Designing a nanobody against a YgiT-type zinc finger protein

A tryptophan in one of the target's loops is the landmark of this site. With it come strands that mix greasy and charged side chains, and a helical stretch bearing an aspartate. The target is a YgiT-type zinc finger protein, possibly just one domain of it, and the binder is a 113-residue nanobody. Every structure and binding effect described here is computed rather than measured.

Target sequence: MQRKRKNMMDTCIWCKNSKLRDGETDIEVNIAGEVVIFPGIKCKICPECGEKYYDADSEQQKHIDEITHRLHTHYKSLHLRRKLSRSGDSLLLRIPRDVEREYGLNENIEVEISAYDKKKIIIEVV

Starting nanobody: QVQLQESGGGLVQPGGSLRLSCAASGTFSVFSILGWYRQAPGKERELVASIDLLFPAKYAESVEGRFTISRDNVKNTLYLQMNSLKPEDTAMYYCRDDYYDSWGQGTQVTVSS

In silico complex, binder last:
């Protein structure tokens, strides 16, 4: 009888002859500057080096892959780079059209501007 | 599933440098362990370097200090910077996404005078 999945890893890619063991771990990932934690994720663990392996075909992993992919895609679509421009003595930031559409912005919308640190300026729709 | 395509191989003199690229067809999974493997004529394929989200990059002893693995998540690309190249680094180099068990086609690196 063949194994259910031919690509399931039984040994560590670095520690020759080290068989992986069942385990669970919390996964902390940074997605576009946000920390996301997935608790209690089933994995295989190398007892020699601690490297963890995940089964791409499991329902758990497929759901997590979808969630993380959607988060990355959403962030990339809103992670735009623009140069400031100048009008008279004032600097301008032109709202990208994609952001305008995503947030339903127009000239009737009021925003609050706050400085978070020397690297961030936060614009909130009120 | 991602599809992988290597580039950047070539002929180089001993002591030279090359940077290999591995372009992915989509975003790498946060669970991916990405690796560069190489296979010299008549030898088994060997893991040269790996990188993932949870652990520092790892290297085979034969290349540590000379090779650097990295990735660019915006371009969905894995890199291998190879410095101080030696004739024994001559091989076909493959990238792999362990999570999906996906391999590239390979790119040849030849180090000779």
């Amino acid at each position: 009888m063949q194994r259910k999945r031919k690509n399931m890893m039984d040994t560590c890619i670095w520690c020759k002859n080290s068989k992986l063991r069942d385990g669970e771990t919390d996964i902390e990932v940074n997605i576009a500057g946000e920390v996301v934690i997935f608790p209690g994720i089933k994995c295989k663990i190398c007892p020699e080096c601690g490297e963890k392996y995940y089964d791409a075909d499991s329902e758990q992993q497929k759901h997590i892959d979808e969630i993380t992919h959607r988060l990355h895609t959403h962030y990339k679509s809103l992670h735009l780079r623009r140069k400031l421009s100048r009008s008279g003595d004032s600097l301008l930031l032109r709202i990208p059209r994609d952001v305008e559409r995503e947030y339903g912005l127009n000239e009737n919308i009021e925003v609050e501007i706050s400085a978070y640190d020397k690297k961030k300026i936060i614009i909130e729709v009120v | 599933q991602v599809q992988l395509q290597e580039s950047g191989g070539g002929l180089v003199q001993p002591g030279g440098s090359l940077r290999l690229s591995c372009a992915a067809s989509g975003t790498f999974s946060v669970f991916s362990i990405l690796g560069w493997y190489r296979q010299a004529p008549g030898k088994e394929r060997e893991l040269v370097a790996s990188i993932d989200l949870l652990f520092p990059a790892k290297y085979a002893e034969s290349v540590e200090g000379r090779f650097t693995i990295s990735r660019d998540n915006v371009k969905n690309t894995l890199y291998l910077q190879m410095n101080s190249l030696k004739p024994e680094d001559t091989a076909m180099y493959y990238c792999r996404d362990d999570y999906y068990d996906s391999w590239g086609q390979g790119t040849q690196v030849t180090v000779s005078s």

Numbering runs sequentially along each chain, with no antibody scheme. In the starting model, the binder's Leu47, Ser50, Lys58 and Ala60 gather around target Trp14. Binder Phe31 lies against target Ile27, Tyr54, Gln61 and Ile64, while binder Ser29 and Tyr99 both hydrogen-bond to target Asp65. Each round makes swaps in the running best, initially this design, and is judged against it.

The first round tries Ser29Asn in CDR1, and the design ranks far worse. The serine's hydrogen bond to target Asp65 cannot be followed into the variant, which has no reliable docked position. Asparagine can also donate hydrogen bonds, so its size or geometry may be the trouble.

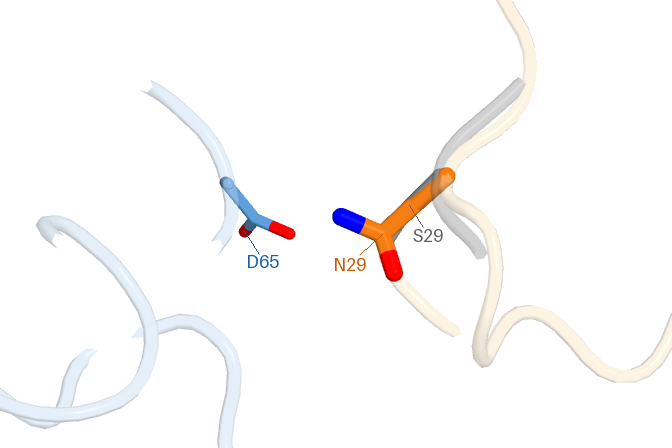
Ser29Asn overlaid on the earlier pose beside target Asp65, with the old side chain gray, the new one orange and the target blue. Here and below, any dashes link polar atoms that lie close in one sampled model; the discussion ignores those that don't recur across predictions.

Leu54Pro/Lys58Ser, both in CDR2, makes a far poorer predicted binder. Leu54 only grazes target Ile27, Glu28 and Tyr54, but Lys58 lies against target Trp14 and forms a salt bridge with target Glu51. The variant cannot be placed with confidence. Either the missing charge or proline's backbone constraint could be responsible.

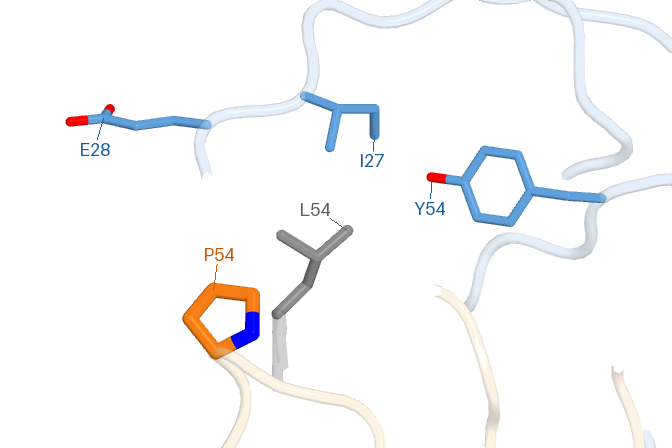
Leu54Pro overlaid on the earlier pose, with target Ile27, Glu28 and Tyr54.

With Ser50Pro/Tyr59Trp/Asp101Leu, predicted affinity decreases sharply. In CDR2, Ser50 hydrogen-bonds to target Trp14 and Tyr59 just brushes it; Asp101 in CDR3 has no steady partner. Proline has no hydroxyl and may distort the backbone, but with three swaps and an uncertain pose, that is a guess.

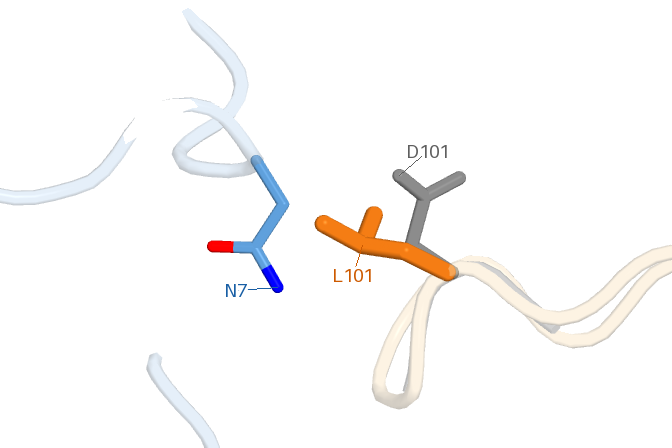
Asp101Leu overlaid on the earlier pose, with target Asn7.

Thr27Asn/Ser50Asp/Asp52His underperforms badly in silico. Thr27 in CDR1 makes only glancing contact with target His69. Removing CDR2's Asp52 takes a negative charge away from target Glu51, but Asp50 brings a new one beside target Trp14. No dependable pose emerges to separate these effects.

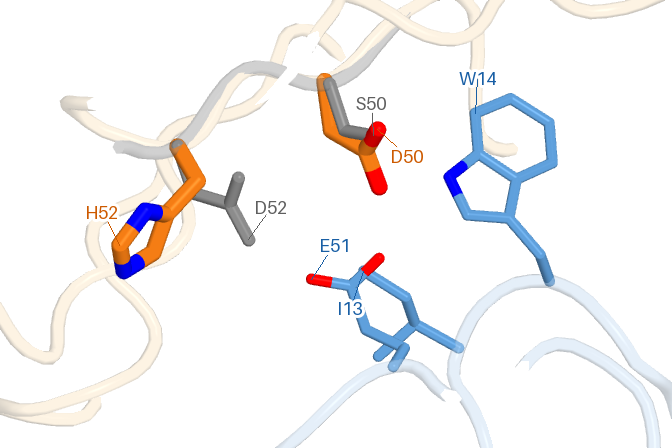
Ser50Asp and Asp52His overlaid on the earlier pose, with target Ile13, Trp14 and Glu51.

Next comes Tyr99Ile in CDR3, which ranks worse. The tyrosine rests against target Tyr54 and Ala56 and hydrogen-bonds to target Asp65. Isoleucine keeps the hydrophobic character without the ring or hydroxyl, which probably matter, though its own placement is uncertain.

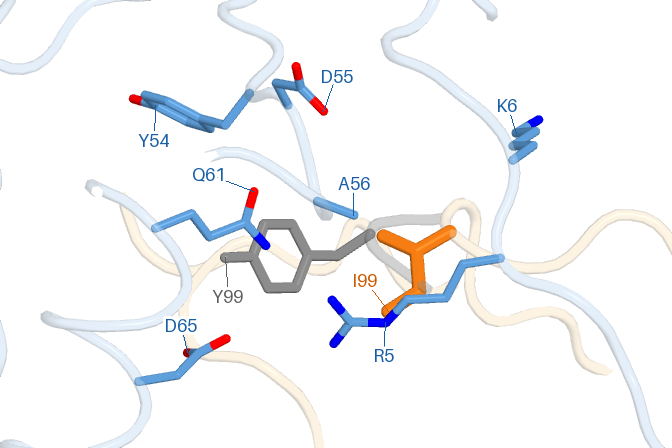
Tyr99Ile, with target residues including Tyr54, Ala56, Gln61 and Asp65.

Leu54Glu increases predicted affinity. Where the leucine hardly engages the target, the glutamate reaches target Lys52 and forms a salt bridge, the likely source of the gain. Binder Tyr99 also picks up contact with target Gln61, although binder Ser29 loses its bond to target Asp65 and binder Val30 leaves target Thr68. This becomes the running best.

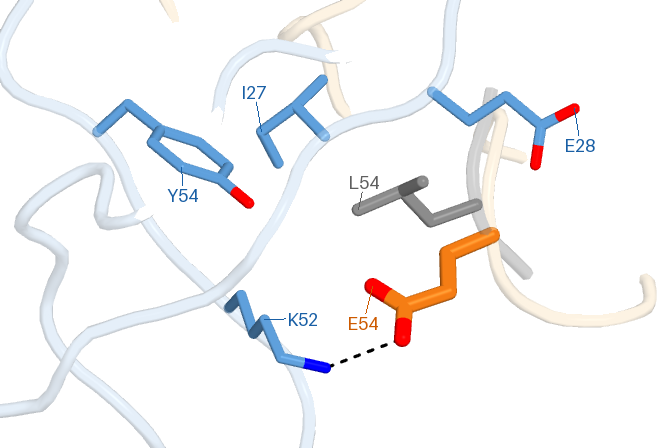
Leu54Glu, with target Ile27, Glu28, Lys52 and Tyr54.

Phe31His/Asp98Ser/Tyr99Asp ranks far worse. Phe31 in CDR1 covers target Ile27, Tyr54 and Ile64, and Tyr99 now hydrogen-bonds to target Gln61; Asp98 in CDR3 merely skims target Arg5 and Tyr53. The variant has no trustworthy pose. Making two well-engaged aromatic positions more polar plausibly costs hydrophobic contact.

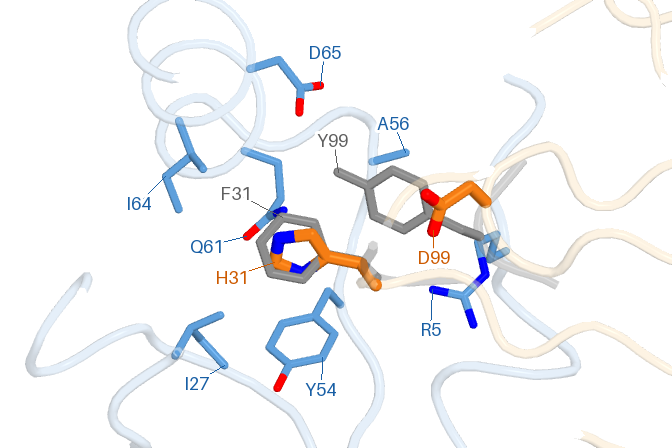
Phe31His and Tyr99Asp overlaid on the earlier pose, with target residues including Ile27, Tyr54, Ile64 and Asp65.

For Ser50Asn/Phe55Leu/Tyr99Glu, predicted affinity decreases steeply. The swaps alter the serine bonded to target Trp14, a CDR2 ring lying over target Gly50 and Glu51, and the tyrosine against target Tyr54 and Ala56. Glu99 might be repelled by target Asp65, but the docking is too doubtful to single it out.

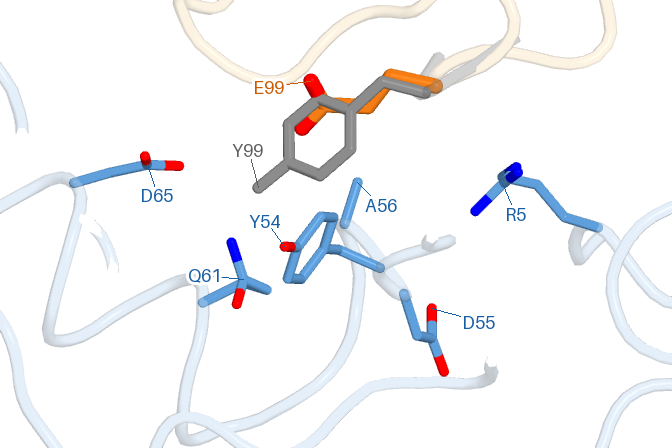
Tyr99Glu overlaid on the earlier pose, with target residues including Tyr54, Ala56, Gln61 and Asp65.

Thr27Ile/Asp52Ser/Phe55Ser outperforms the running best in silico. Binder Ile27 settles against target His69 and His72, where the threonine has no lasting contact. Ser52 removes the like charge near target Glu51, and Ser55 hydrogen-bonds to that glutamate instead of covering it with a ring. Binder Ser29 regains target Asp65, and binder Glu54 adds a bond to target Tyr54, while Tyr99 loses its bond to target Gln61. Hydroxyls seem to suit the acidic neighbor, but the three swaps share the credit and are all carried forward.

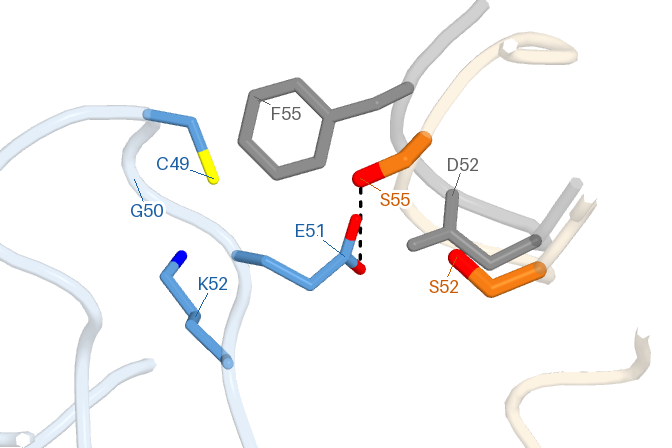
Phe55Ser and Asp52Ser, with target Cys49, Gly50, Glu51 and Lys52.

Ser29Thr/Ser50Thr yields a poorer predicted binder. Thr50 keeps the serine's contacts with target Trp14, but Thr29 loses the bond to target Asp65, and binder Tyr100 slips off target Ala56. An added methyl group may be too much at either position.

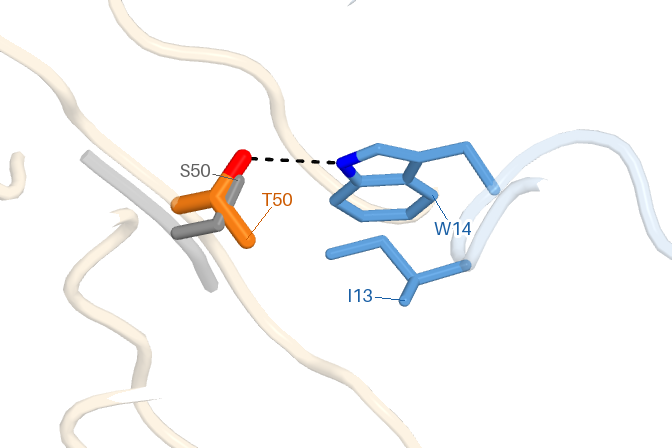
Ser50Thr, with target Ile13 and Trp14.

Asp101Leu on its own leaves predicted affinity essentially unchanged. The aspartate's contact with target Arg5 gives way to a leucine contact with target Asn7, apparently an even trade. The running best keeps Asp101.

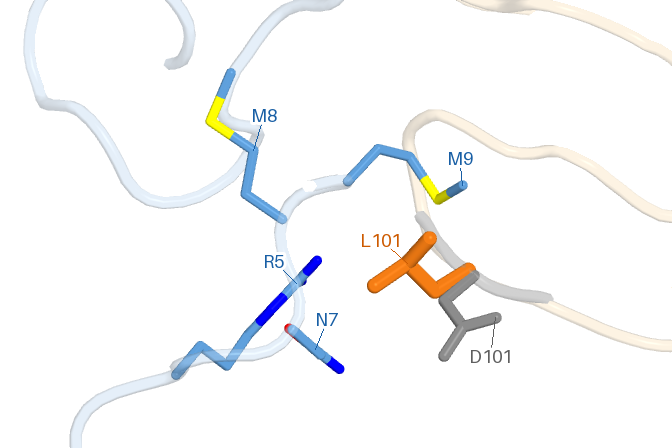
Asp101Leu, with target Arg5, Asn7, Met8 and Met9.

Ser50Asp, taken singly, ranks far worse. The aspartate still touches and hydrogen-bonds to target Trp14, so its contacts do not explain the drop. Elsewhere, binder Ala60 loses target Trp14 and binder Phe31 loses target Asp65, while Asp101 gains target Lys6. Perhaps the spot is too snug for anything larger than serine, with a sheltered charge adding to the cost.

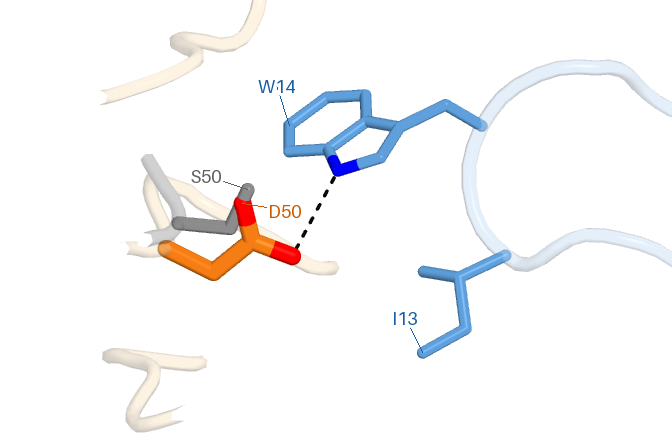
Ser50Asp, with target Ile13 and Trp14.

The CDR3 pair Arg96Asn/Asp98Phe gives a better predicted binder. Asp98 makes only fleeting contacts, whereas Phe98 nestles against target Ile13 and Tyr53 and hydrogen-bonds through its backbone to target Arg5. Asn96 gives up the arginine's faint contact with target Met8. The ring on a hydrophobic patch is the natural explanation, though neither swap is tested alone. Both join the running best.

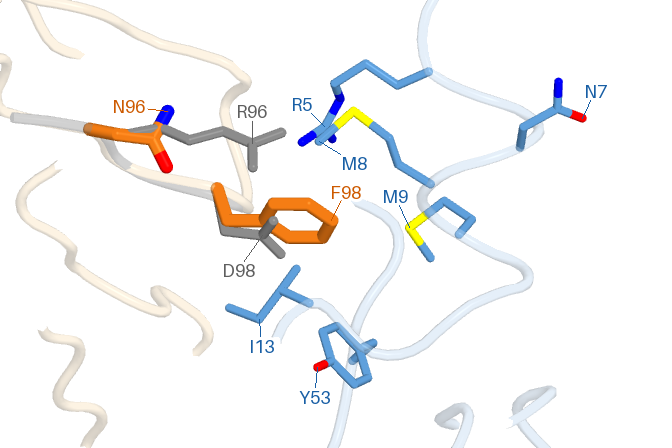
Asp98Phe and Arg96Asn, with target residues including Arg5, Met8, Ile13 and Tyr53.

Predicted affinity decreases with Ser50Asn/Lys58Arg/Tyr99Leu. Asn50 retains the bond to target Trp14. Arg58 touches target Trp14 and Cys49 but lacks the lysine's salt bridge to target Glu51. Leu99 stays against target Tyr54 and Ala56 yet loses target Gln61 and Asp65. The salt bridge from binder Glu54 to target Lys52 also disappears, and a new bond from binder Tyr100 to target Gln61 apparently cannot compensate.

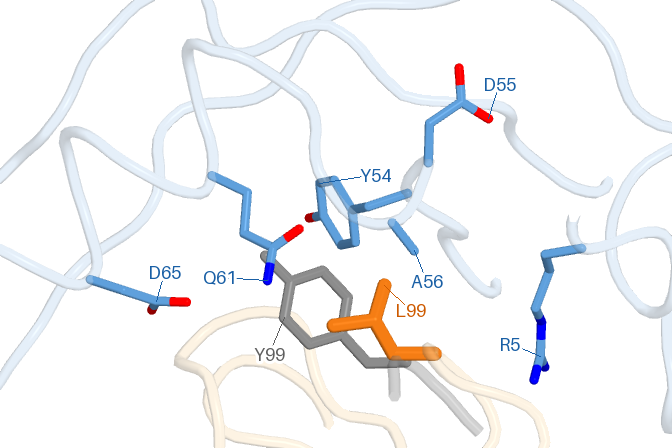
Tyr99Leu, with target residues including Tyr54, Ala56, Gln61 and Asp65.

Ser29Arg underperforms by a wide margin in silico. The arginine replaces the serine's hydrogen bond with a salt bridge to target Asp65 and also bonds to the backbone of target Ala56. However, binder Phe31 loses target Ile41 and Asp65, and binder Phe98 loses its bond to target Arg5. As with asparagine and threonine, the larger side chain may disturb a close fit.

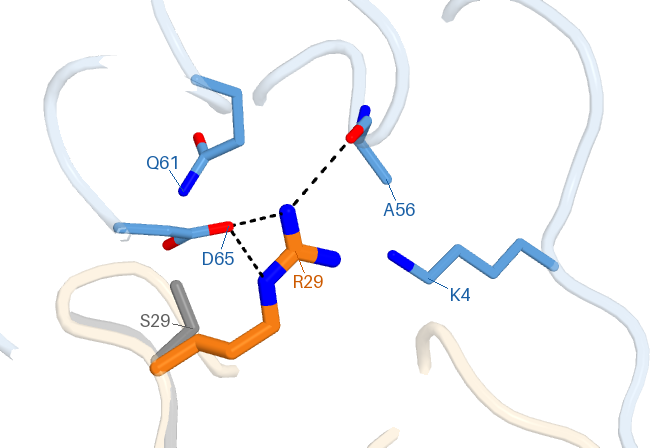
Ser29Arg, with target Lys4, Ala56, Gln61 and Asp65.

Glu54Ala/Lys58Ser ranks far worse. Ala54 gives up both the salt bridge to target Lys52 and the hydrogen bond to target Tyr54. Ser58 still touches target Trp14 but no longer pairs with target Glu51. Losing both charge pairs probably explains the result, in unknown shares.

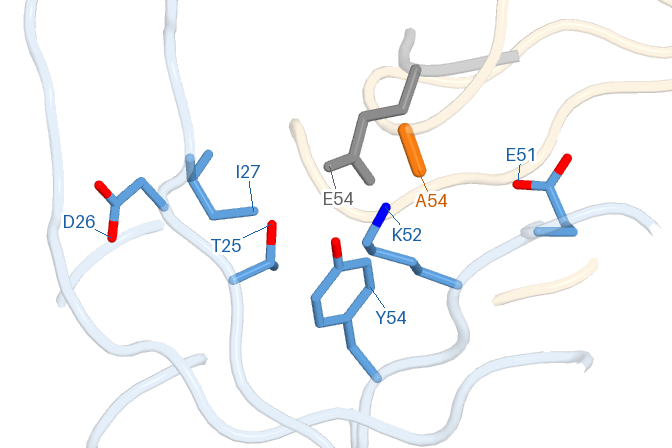
Glu54Ala, with target residues including Glu51, Lys52 and Tyr54.

The overall best carries Thr27Ile/Asp52Ser/Leu54Glu/Phe55Ser/Arg96Asn/Asp98Phe. It ranks far better than the start, and its interface is predicted with confidence.

Final nanobody: QVQLQESGGGLVQPGGSLRLSCAASGIFSVFSILGWYRQAPGKERELVASISLESPAKYAESVEGRFTISRDNVKNTLYLQMNSLKPEDTAMYYCNDFYYDSWGQGTQVTVSS

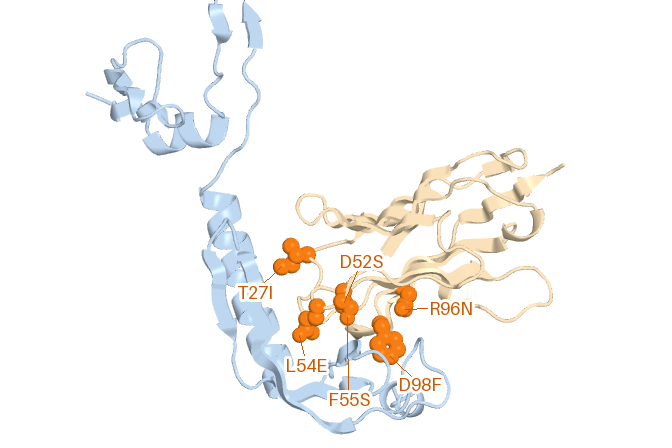
The final complex, with the target pale blue, the binder pale orange and the changed side chains as orange spheres.

For this target, the predictions favor a CDR2 that complements two adjacent charges: binder Glu54 for target Lys52, and binder Lys58 with serines at 52 and 55 for target Glu51. They favor aromatic rings at binder positions 31, 98 and 99, against the surfaces around target Tyr53 and Tyr54, and a hydrophobic residue at binder position 27 by target His69 and His72. Several of these preferences rest on grouped swaps. Binder positions 29 and 50, facing target Asp65 and Trp14, do best as serine, while position 101 accepts aspartate or leucine. The predictions argue against enlarging those two serines, replacing Tyr99 or stripping out the CDR2 salt bridges, even when a replacement offers attractive contacts of its own.